The starting design is an 86-residue helical minibinder directed at an NlpC/P60 domain-containing protein from Rhodobacterales. All structures and binding effects here are computed, not measured, and may be mistaken.

Target sequence: MTAAAGHWTARWIGRPWVPGTGDCWSLARAVWAAEFGRVVPPVPVDPSSWRAGARAIAAALPDWLPADPPAEGDGVLMAQGRHPCHIGLWVAPAPGQPGRVLHSIERAGAICTPVDRLGLLGYRVVNCLRHRDWVVP

Starting binder: SIPFEEIISINEKLGKENGISKSDVIIVMARIINAVYGKDEVSYDDIIANLKESKSRLEKQPADNSQAIKLIDAMLEEIEKLKAAA

Predicted structure:
């Protein structure tokens, strides 16, 4: 449907990055709730460093299953270097276009990045993830 | 029109020439990538409009983006020159 081709992402783009309320995890949670009807609990800490962020993501991971291929709204786990430290949401490709990742970056806020251009930002996709509660029996 | 890869090269070149930190270069690059939605080429008017909008959005972020904004201004000058020569 046309809403999935990036239209639902438009209201999120430009939102400021704010620790605890607008960081990468908080953006993803807000989008999951608003666009997908999915409630995901907050992480127990408000990460202020890449190490704190990486630990918070790792603590959340046991409830998440690999998603290959990813679908609209799946989590996209990313790393700068060796450690996963960043999360966004999969945006399914429009015809003739690559899939994209909606994510919030400190200093830039919420943006939507084609997956094949994440490397220019220093990010590598580690895994795509779907919460176990979203898997229909 | 201007190829996406030339815009990226200009961003990196002007960042280096103006002593802009790598993190600031990456922030501007993130705005450019977001605006072009994976297209390989973009019109001069479109990238100029994107850089102006990116500057406005960065000014409204809580972080100090003064170096990223300096880079955007340098890019606008260079791209306007390229447009005039085209």
């Amino acid at each position: 449907m046309t809403a999935a081709a990036g239209h639902w992402t438009a209201r999120w783009i430009g939102r400021p990055w704010v620790p605890g309320t607008g960081d990468c995890w908080s953006l993803a949670r807000a989008v999951w709730a608003a666009e997908f009807g999915r409630v995901v609990p907050p992480v127990p800490v408000d990460p202020s460093s890449w190490r704190a962020g990486a630990r918070a993501i790792a603590a959340a991971l046991p409830d998440w299953l690999p998603a290959d291929p990813p679908a609209e709204g799946d989590g996209v786990l990313m790393a700068q270097g060796r450690h996963p430290c960043h999360i966004g949401l999969w945006v399914a490709p429009a015809p003739g276009q690559p899939g994209r990742v909606l994510h919030s970056i400190e200093r830039a806020g919420a943006i939507c990045t084609p997956v094949d251009r994440l490397g220019l930002l220093g990010y590598r996709v580690v895994n795509c993830l779907r919460h176990r509660d979203w898997v229909v029996p | 029109s201007i190829p996406f890869e030339e815009i990226i090269s200009i961003n990196e070149k002007l960042g280096k020439e103006n002593g802009i930190s790598k993190s600031d270069v990456i922030i501007v690059m993130a705005r450019i990538i977001n605006a072009v939605y994976g297209k390989d080429e973009v019109s001069y008017d479109d990238i100029i409009a994107n850089l102006k909008e990116s500057k406005s959005r960065l000014e409204k972020q809580p972080a100090d983006n003064s170096q990223a904004i300096k880079l955007i201004d340098a890019m606008l000058e260079e791209i306007e020159k390229l447009k005039a020569a085209a």

The binder's second helix forms much of the interface. Its Ile26, Met29, Ala30 and Ile33 gather around target Leu121, while Asn34 hydrogen-bonds to the backbone of target Cys112. Binder Asp24 and Asp40 form salt bridges with target Arg107 and Arg117, respectively. Each candidate is built on and compared with the reference, meaning the best design so far.

## Candidate 1

What does I26F + N65Q, in helix 2 and a loop, do to the starting design?

Result: The pair is expected to reduce affinity sharply and is dropped. In the reference, Ile26 rests against target Leu121 and Asn65 hydrogen-bonds to target Arg107. The candidate cannot be placed reliably on the target. Either larger side chain might disturb the fit, but their effects cannot be separated.

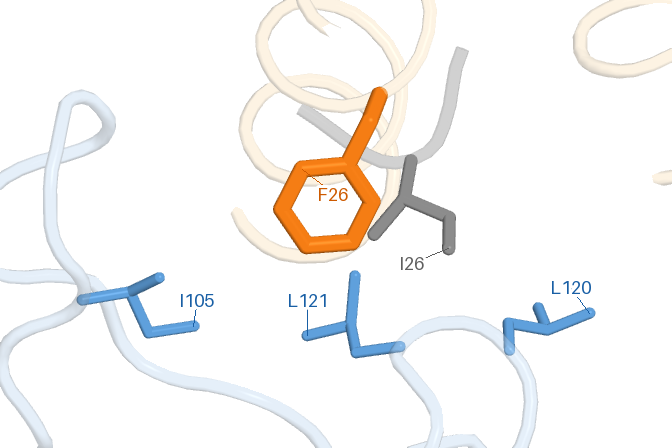
I26F near target Ile105, Leu120 and Leu121, with the old side chain gray, the new one orange and target residues blue. Only one of the repeated predictions is pictured each time, with dashes for its possible hydrogen bonds; only those that persist from model to model count as bonds in the text.

## Candidate 2

How does I26T, a smaller side chain in helix 2, fare?

Result: This is a better predicted binder and becomes the reference. Thr26 keeps the contact with target Leu121, and binder Gln61 gains one with target Ala108. Threonine branches like isoleucine, so it may preserve the fit with less bulk.

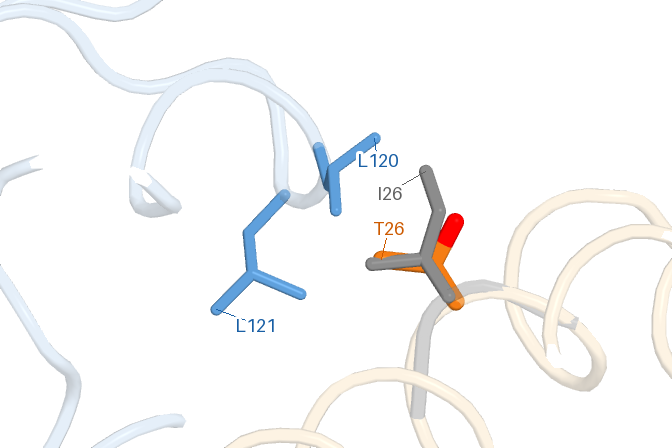
I26T beside target Leu120 and Leu121.

## Candidate 3

What follows when A30G + Q61N shortens side chains in helix 2 and a loop?

Result: By the model, binding is far less likely, and the reference stands. Ala30 had touched target Leu121, while Gln61 met target Pro16, Ala108 and the Gly14 backbone. No dependable arrangement emerges for the candidate. Glycine may loosen the helix, or asparagine may fall short of its partners.

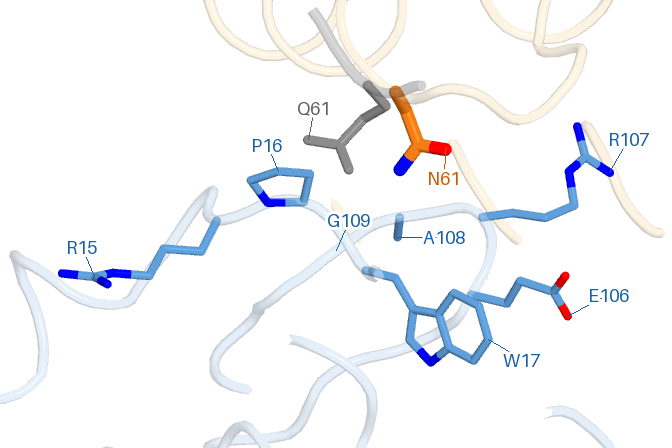
Q61N near target Pro16, Trp17, Arg107 and Ala108.

## Candidate 4

How does an aromatic ring in helix 2, I33Y, affect the design?

Result: It gives a poorer predicted binder and is not kept. Ile33 lies against target Arg117, Leu120 and Leu121, whereas Tyr33 hydrogen-bonds to target Gln97 and touches Arg100. The binder shifts, and its Phe4 and Met29 lose target Leu120. Tyrosine seems too large for the original seat.

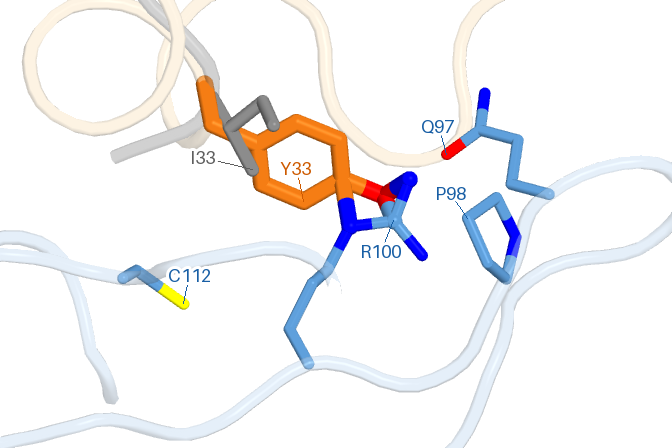
I33Y near target Gln97, Pro98, Arg100 and Cys112, with the old binder overlaid on the new pose.

## Candidate 5

What happens when M29K adds a positive charge to helix 2?

Result: The replacement is expected to enhance affinity greatly and joins I26T in the reference. Met29 touched only target Leu120. Lys29 lies along both Leu120 and Leu121 and hydrogen-bonds to the Leu120 backbone. Lysine probably suits this spot because its hydrocarbon stem covers the leucines while its amine reaches a carbonyl oxygen. Elsewhere, binder Arg57 and Gln61 gain hydrogen bonds to the backbones of target Gly14 and Arg107, respectively.

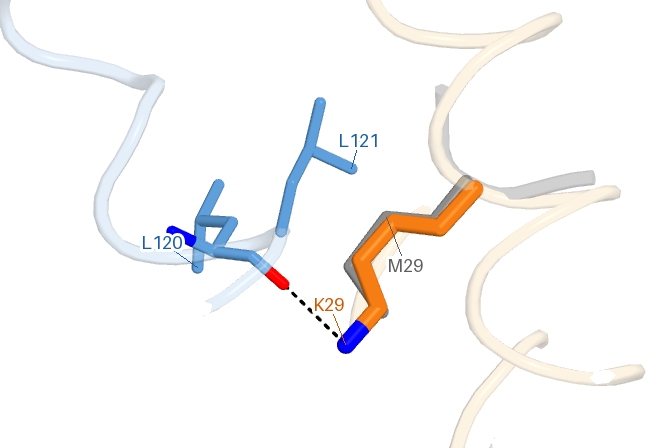
M29K beside target Leu120 and Leu121.

## Candidate 6

What is the effect of A74L in helix 4?

Result: The model makes this candidate less likely to bind, so Ala74 stays. Neither side chain consistently reaches the target. New contacts appear elsewhere, but the hydrogen bonds just gained by binder Arg57 and Gln61 disappear. Leucine may act indirectly, by altering how the binder's helices fit together.

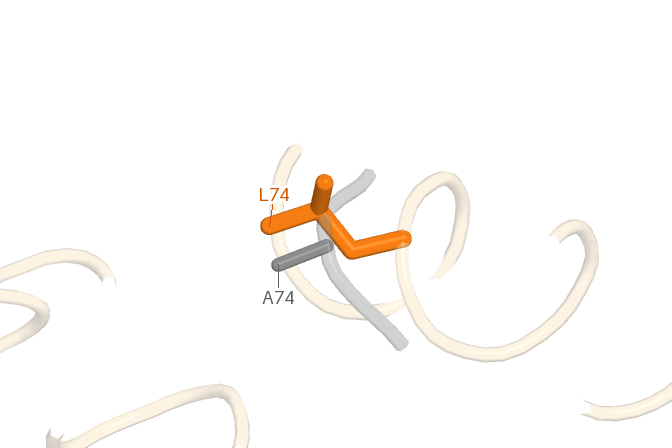
A74L, with no target residue near enough to draw.

## Candidate 7

How does L58I, which moves a side-chain branch in helix 3, compare?

Result: Reduced affinity is expected, and Leu58 remains. Both residues only graze target Arg107. Binder Gln61 trades its bond to Arg107 for contacts with target Pro16 and Trp17, and binder Arg57 loses target Gly14. Branching nearer the backbone may nudge these neighbors.

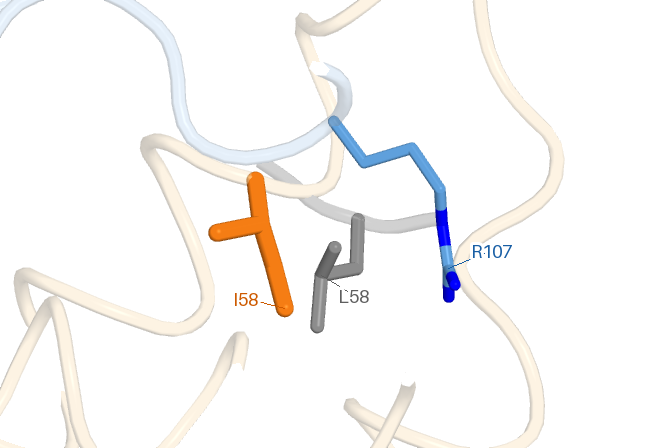
L58I near target Arg107.

## Candidate 8

What does G38V + A68E, in a loop and helix 4, bring?

Result: The candidate is a much poorer predicted binder and is set aside. Both original residues are marginal to the interface. Val38 now touches target Gln97 and Pro98, and Glu68 forms a salt bridge with target Arg107, but binder Tyr37 loses target Thr2 and Ala3. Valine might strain the loop, though neither replacement is tested alone.

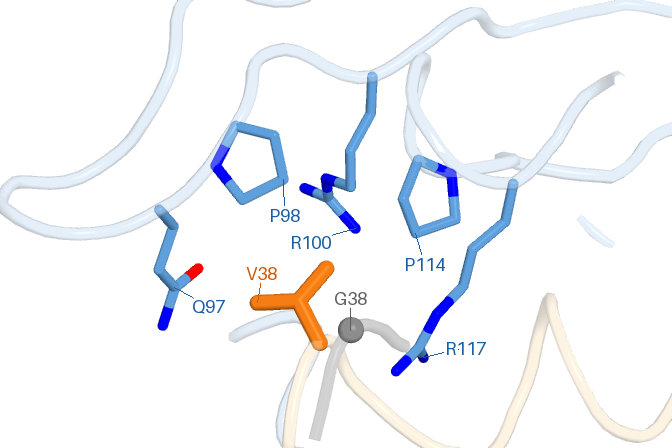
G38V near target Gln97, Pro98, Arg100 and Arg117.

## Candidate 9

How does R31Y + A68I, in helices 2 and 4, turn out?

Result: A large reduction in affinity is expected, so neither is retained. Two slight contacts grow closer: Tyr31 meets target Ala108 and hydrogen-bonds to the Arg107 backbone, while Ile68 leans on Arg107. However, binder Tyr37, Lys39 and Arg57 each lose a contact. The added hydrophobic bulk may favor one patch at the expense of others.

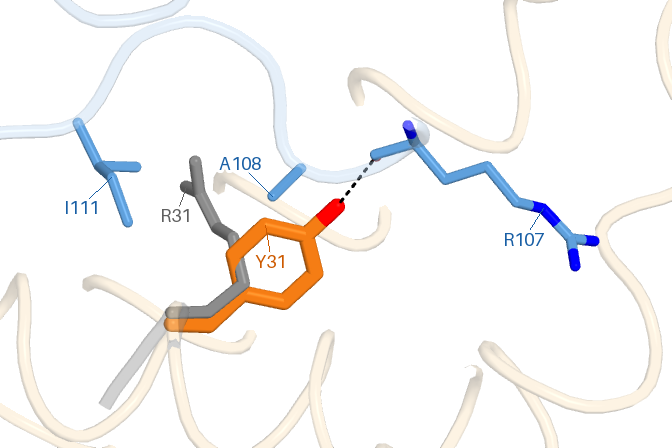
R31Y near target Arg107, Ala108 and Ile111.

## Candidate 10

What about the polar loop replacement G38N?

Result: It is less likely to bind, by the model, and Gly38 stays. Glycine only skims the target, whereas Asn38 hydrogen-bonds to target Gln97 and touches Pro98. Binder Gln61 loses its bond to target Arg107. Together with candidate 8, this suggests that glycine's flexibility matters more here than extra contacts.

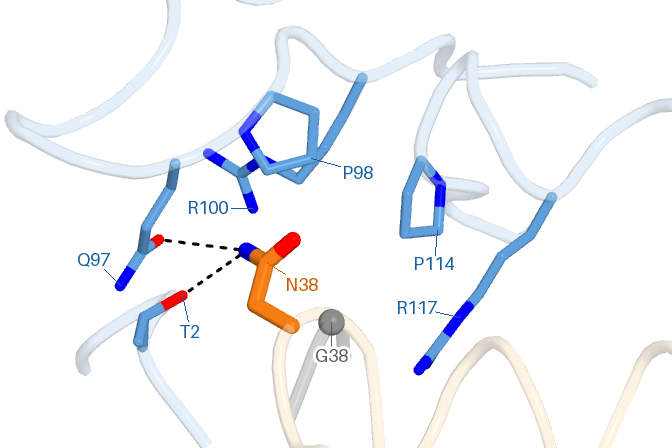
G38N near target Gln97, Pro98, Pro114 and Arg117.

## Candidate 11

How does the same loop respond to Y37I?

Result: This is a far poorer predicted binder, leaving the reference unchanged. Tyr37 touches target Thr2, Ala3 and Arg100, and its backbone hydrogen-bonds to Arg100. Ile37 touches Arg100 and Pro114 without that bond, and binder Arg57 and Gln61 lose theirs too. Isoleucine's branch near the backbone may restrict the loop's shape.

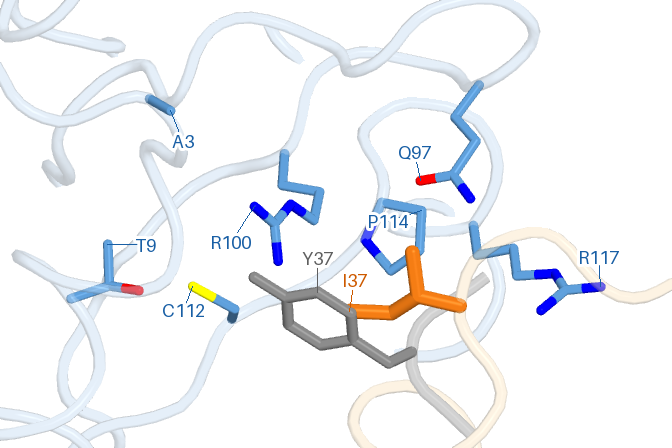
Y37I near target Ala3, Arg100, Pro114 and Arg117.

## Candidate 12

What comes of A30W + A35S, both in helix 2?

Result: The model finds binding much less likely, and both are discarded. Ala30 sits against target Leu121, while Ala35 has no lasting target partner. The candidate yields no trustworthy complex. Tryptophan plausibly crowds Leu121, although serine could also weaken the helix.

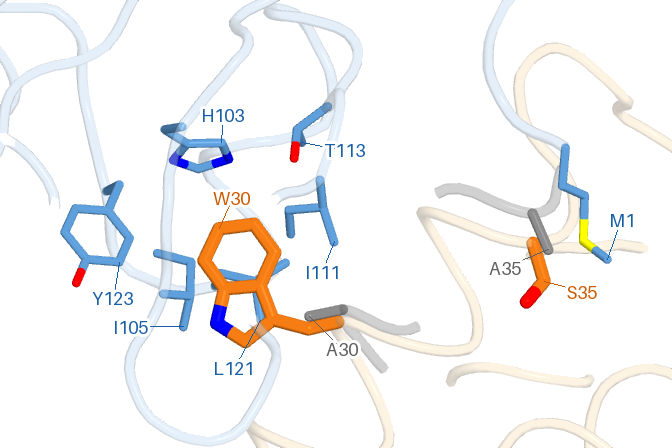
A30W + A35S near target Met1, Ile105, Ile111 and Leu121.

## Candidate 13

What does lengthening an acidic loop residue, D40E, do?

Result: It is expected to reduce affinity, so Asp40 is retained. Both residues form the salt bridge with target Arg117. Other contacts rearrange, and binder Gln61 loses its bond to target Arg107. Keeping the bridge with a longer side chain may require a less favorable fit.

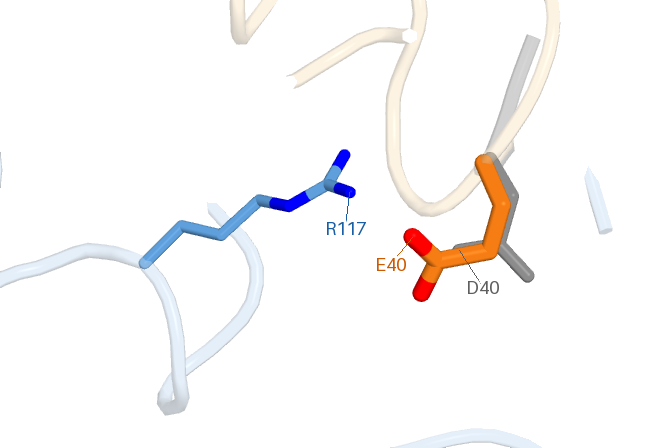
D40E beside target Arg117.

## Candidate 14

How does A35Q, late in helix 2, fare?

Result: A much poorer predicted binder emerges and is passed over. Neither residue holds a persistent target contact. Binder Arg57 and Gln61 lose their hydrogen bonds, but milder setbacks share that loss, so the contacts do not explain the size of this one.

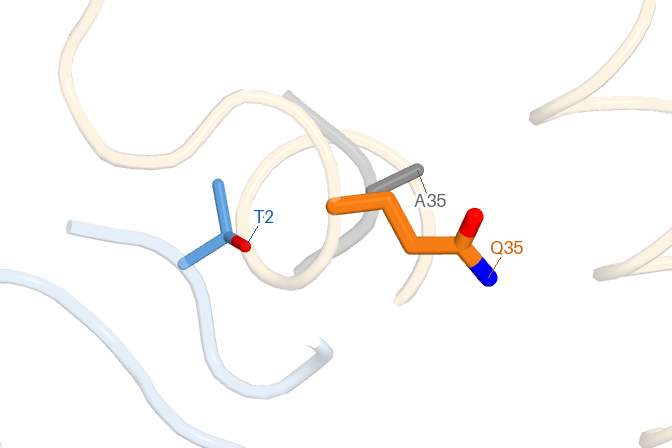
A35Q near target Thr2.

## Candidate 15

What is the effect of the loop replacement K39W?

Result: Binding becomes less likely in the model, and Lys39 stays. Either residue hydrogen-bonds to target Arg117 through its own backbone, so the ring adds no direct contact. Despite gains elsewhere, binder Arg57 and Gln61 again lose their bonds, which may contribute.

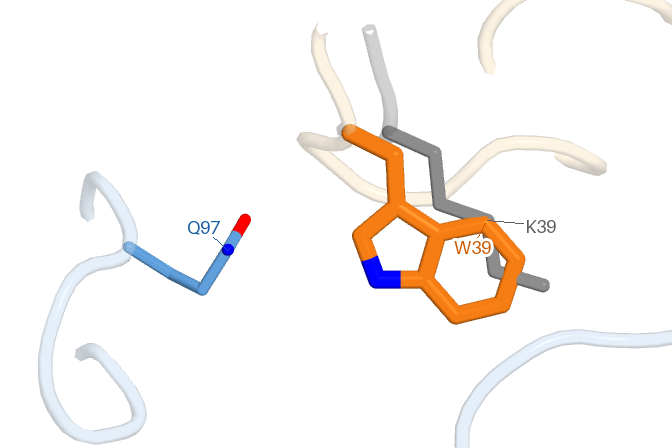
K39W near target Gln97.

## Candidate 16

What happens when Y37G + R57F removes a ring from the loop and adds one to helix 3?

Result: The pair is expected to enhance affinity and enters the reference. Gly37 gives up tyrosine's contacts with target Thr2, Ala3 and Arg100, and its backbone bonds to target Arg117. Phe57 exchanges arginine's bond to target Gly14 for contact with Pro16, Ala108 and Gly109. A freer loop, a ring on a nonpolar patch, or both could account for the gain.

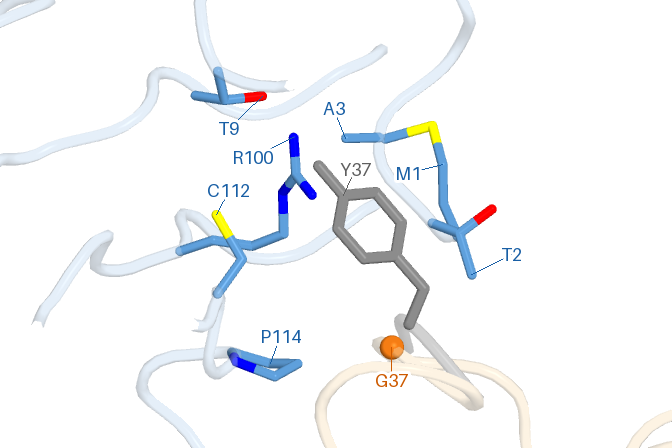
Y37G near target Thr2, Ala3, Arg100 and Pro114.

## The overall best

Candidate 16, carrying I26T + M29K + Y37G + R57F, is a far better predicted binder than the start, with a confidently modelled interface.

Final binder: SIPFEEIISINEKLGKENGISKSDVTIVKARIINAVGGKDEVSYDDIIANLKESKSFLEKQPADNSQAIKLIDAMLEEIEKLKAAA

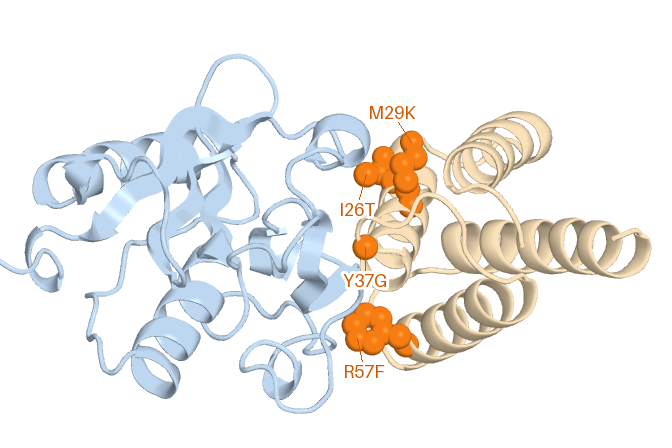
The final complex, with the target pale blue, the binder pale orange and side chains that differ from the start as orange spheres.

## What this target wants

The predictions favor a helix covering target Leu120 and Leu121, with compact Thr26 and Ala30, aliphatic Ile33 and the long stem of Lys29, supported by binder Phe4. Around this core, binder Asp24 and Asp40 pair with target Arg107 and Arg117, while the amides of binder Asn34 and Gln61 hydrogen-bond to the target backbone. Glycine at binder position 37 and phenylalanine at 57 are favored as a pair.

In the binder, the predictions disfavor tyrosine at 33, isoleucine at 37 or 58, replacing Gly38, tryptophan at 39 and a longer acid at 40. Large rings at 26 or 30 also look risky, though they appear only alongside other replacements. Even away from direct contact, alanine at 35 and 74 is preferred over the larger residues tried.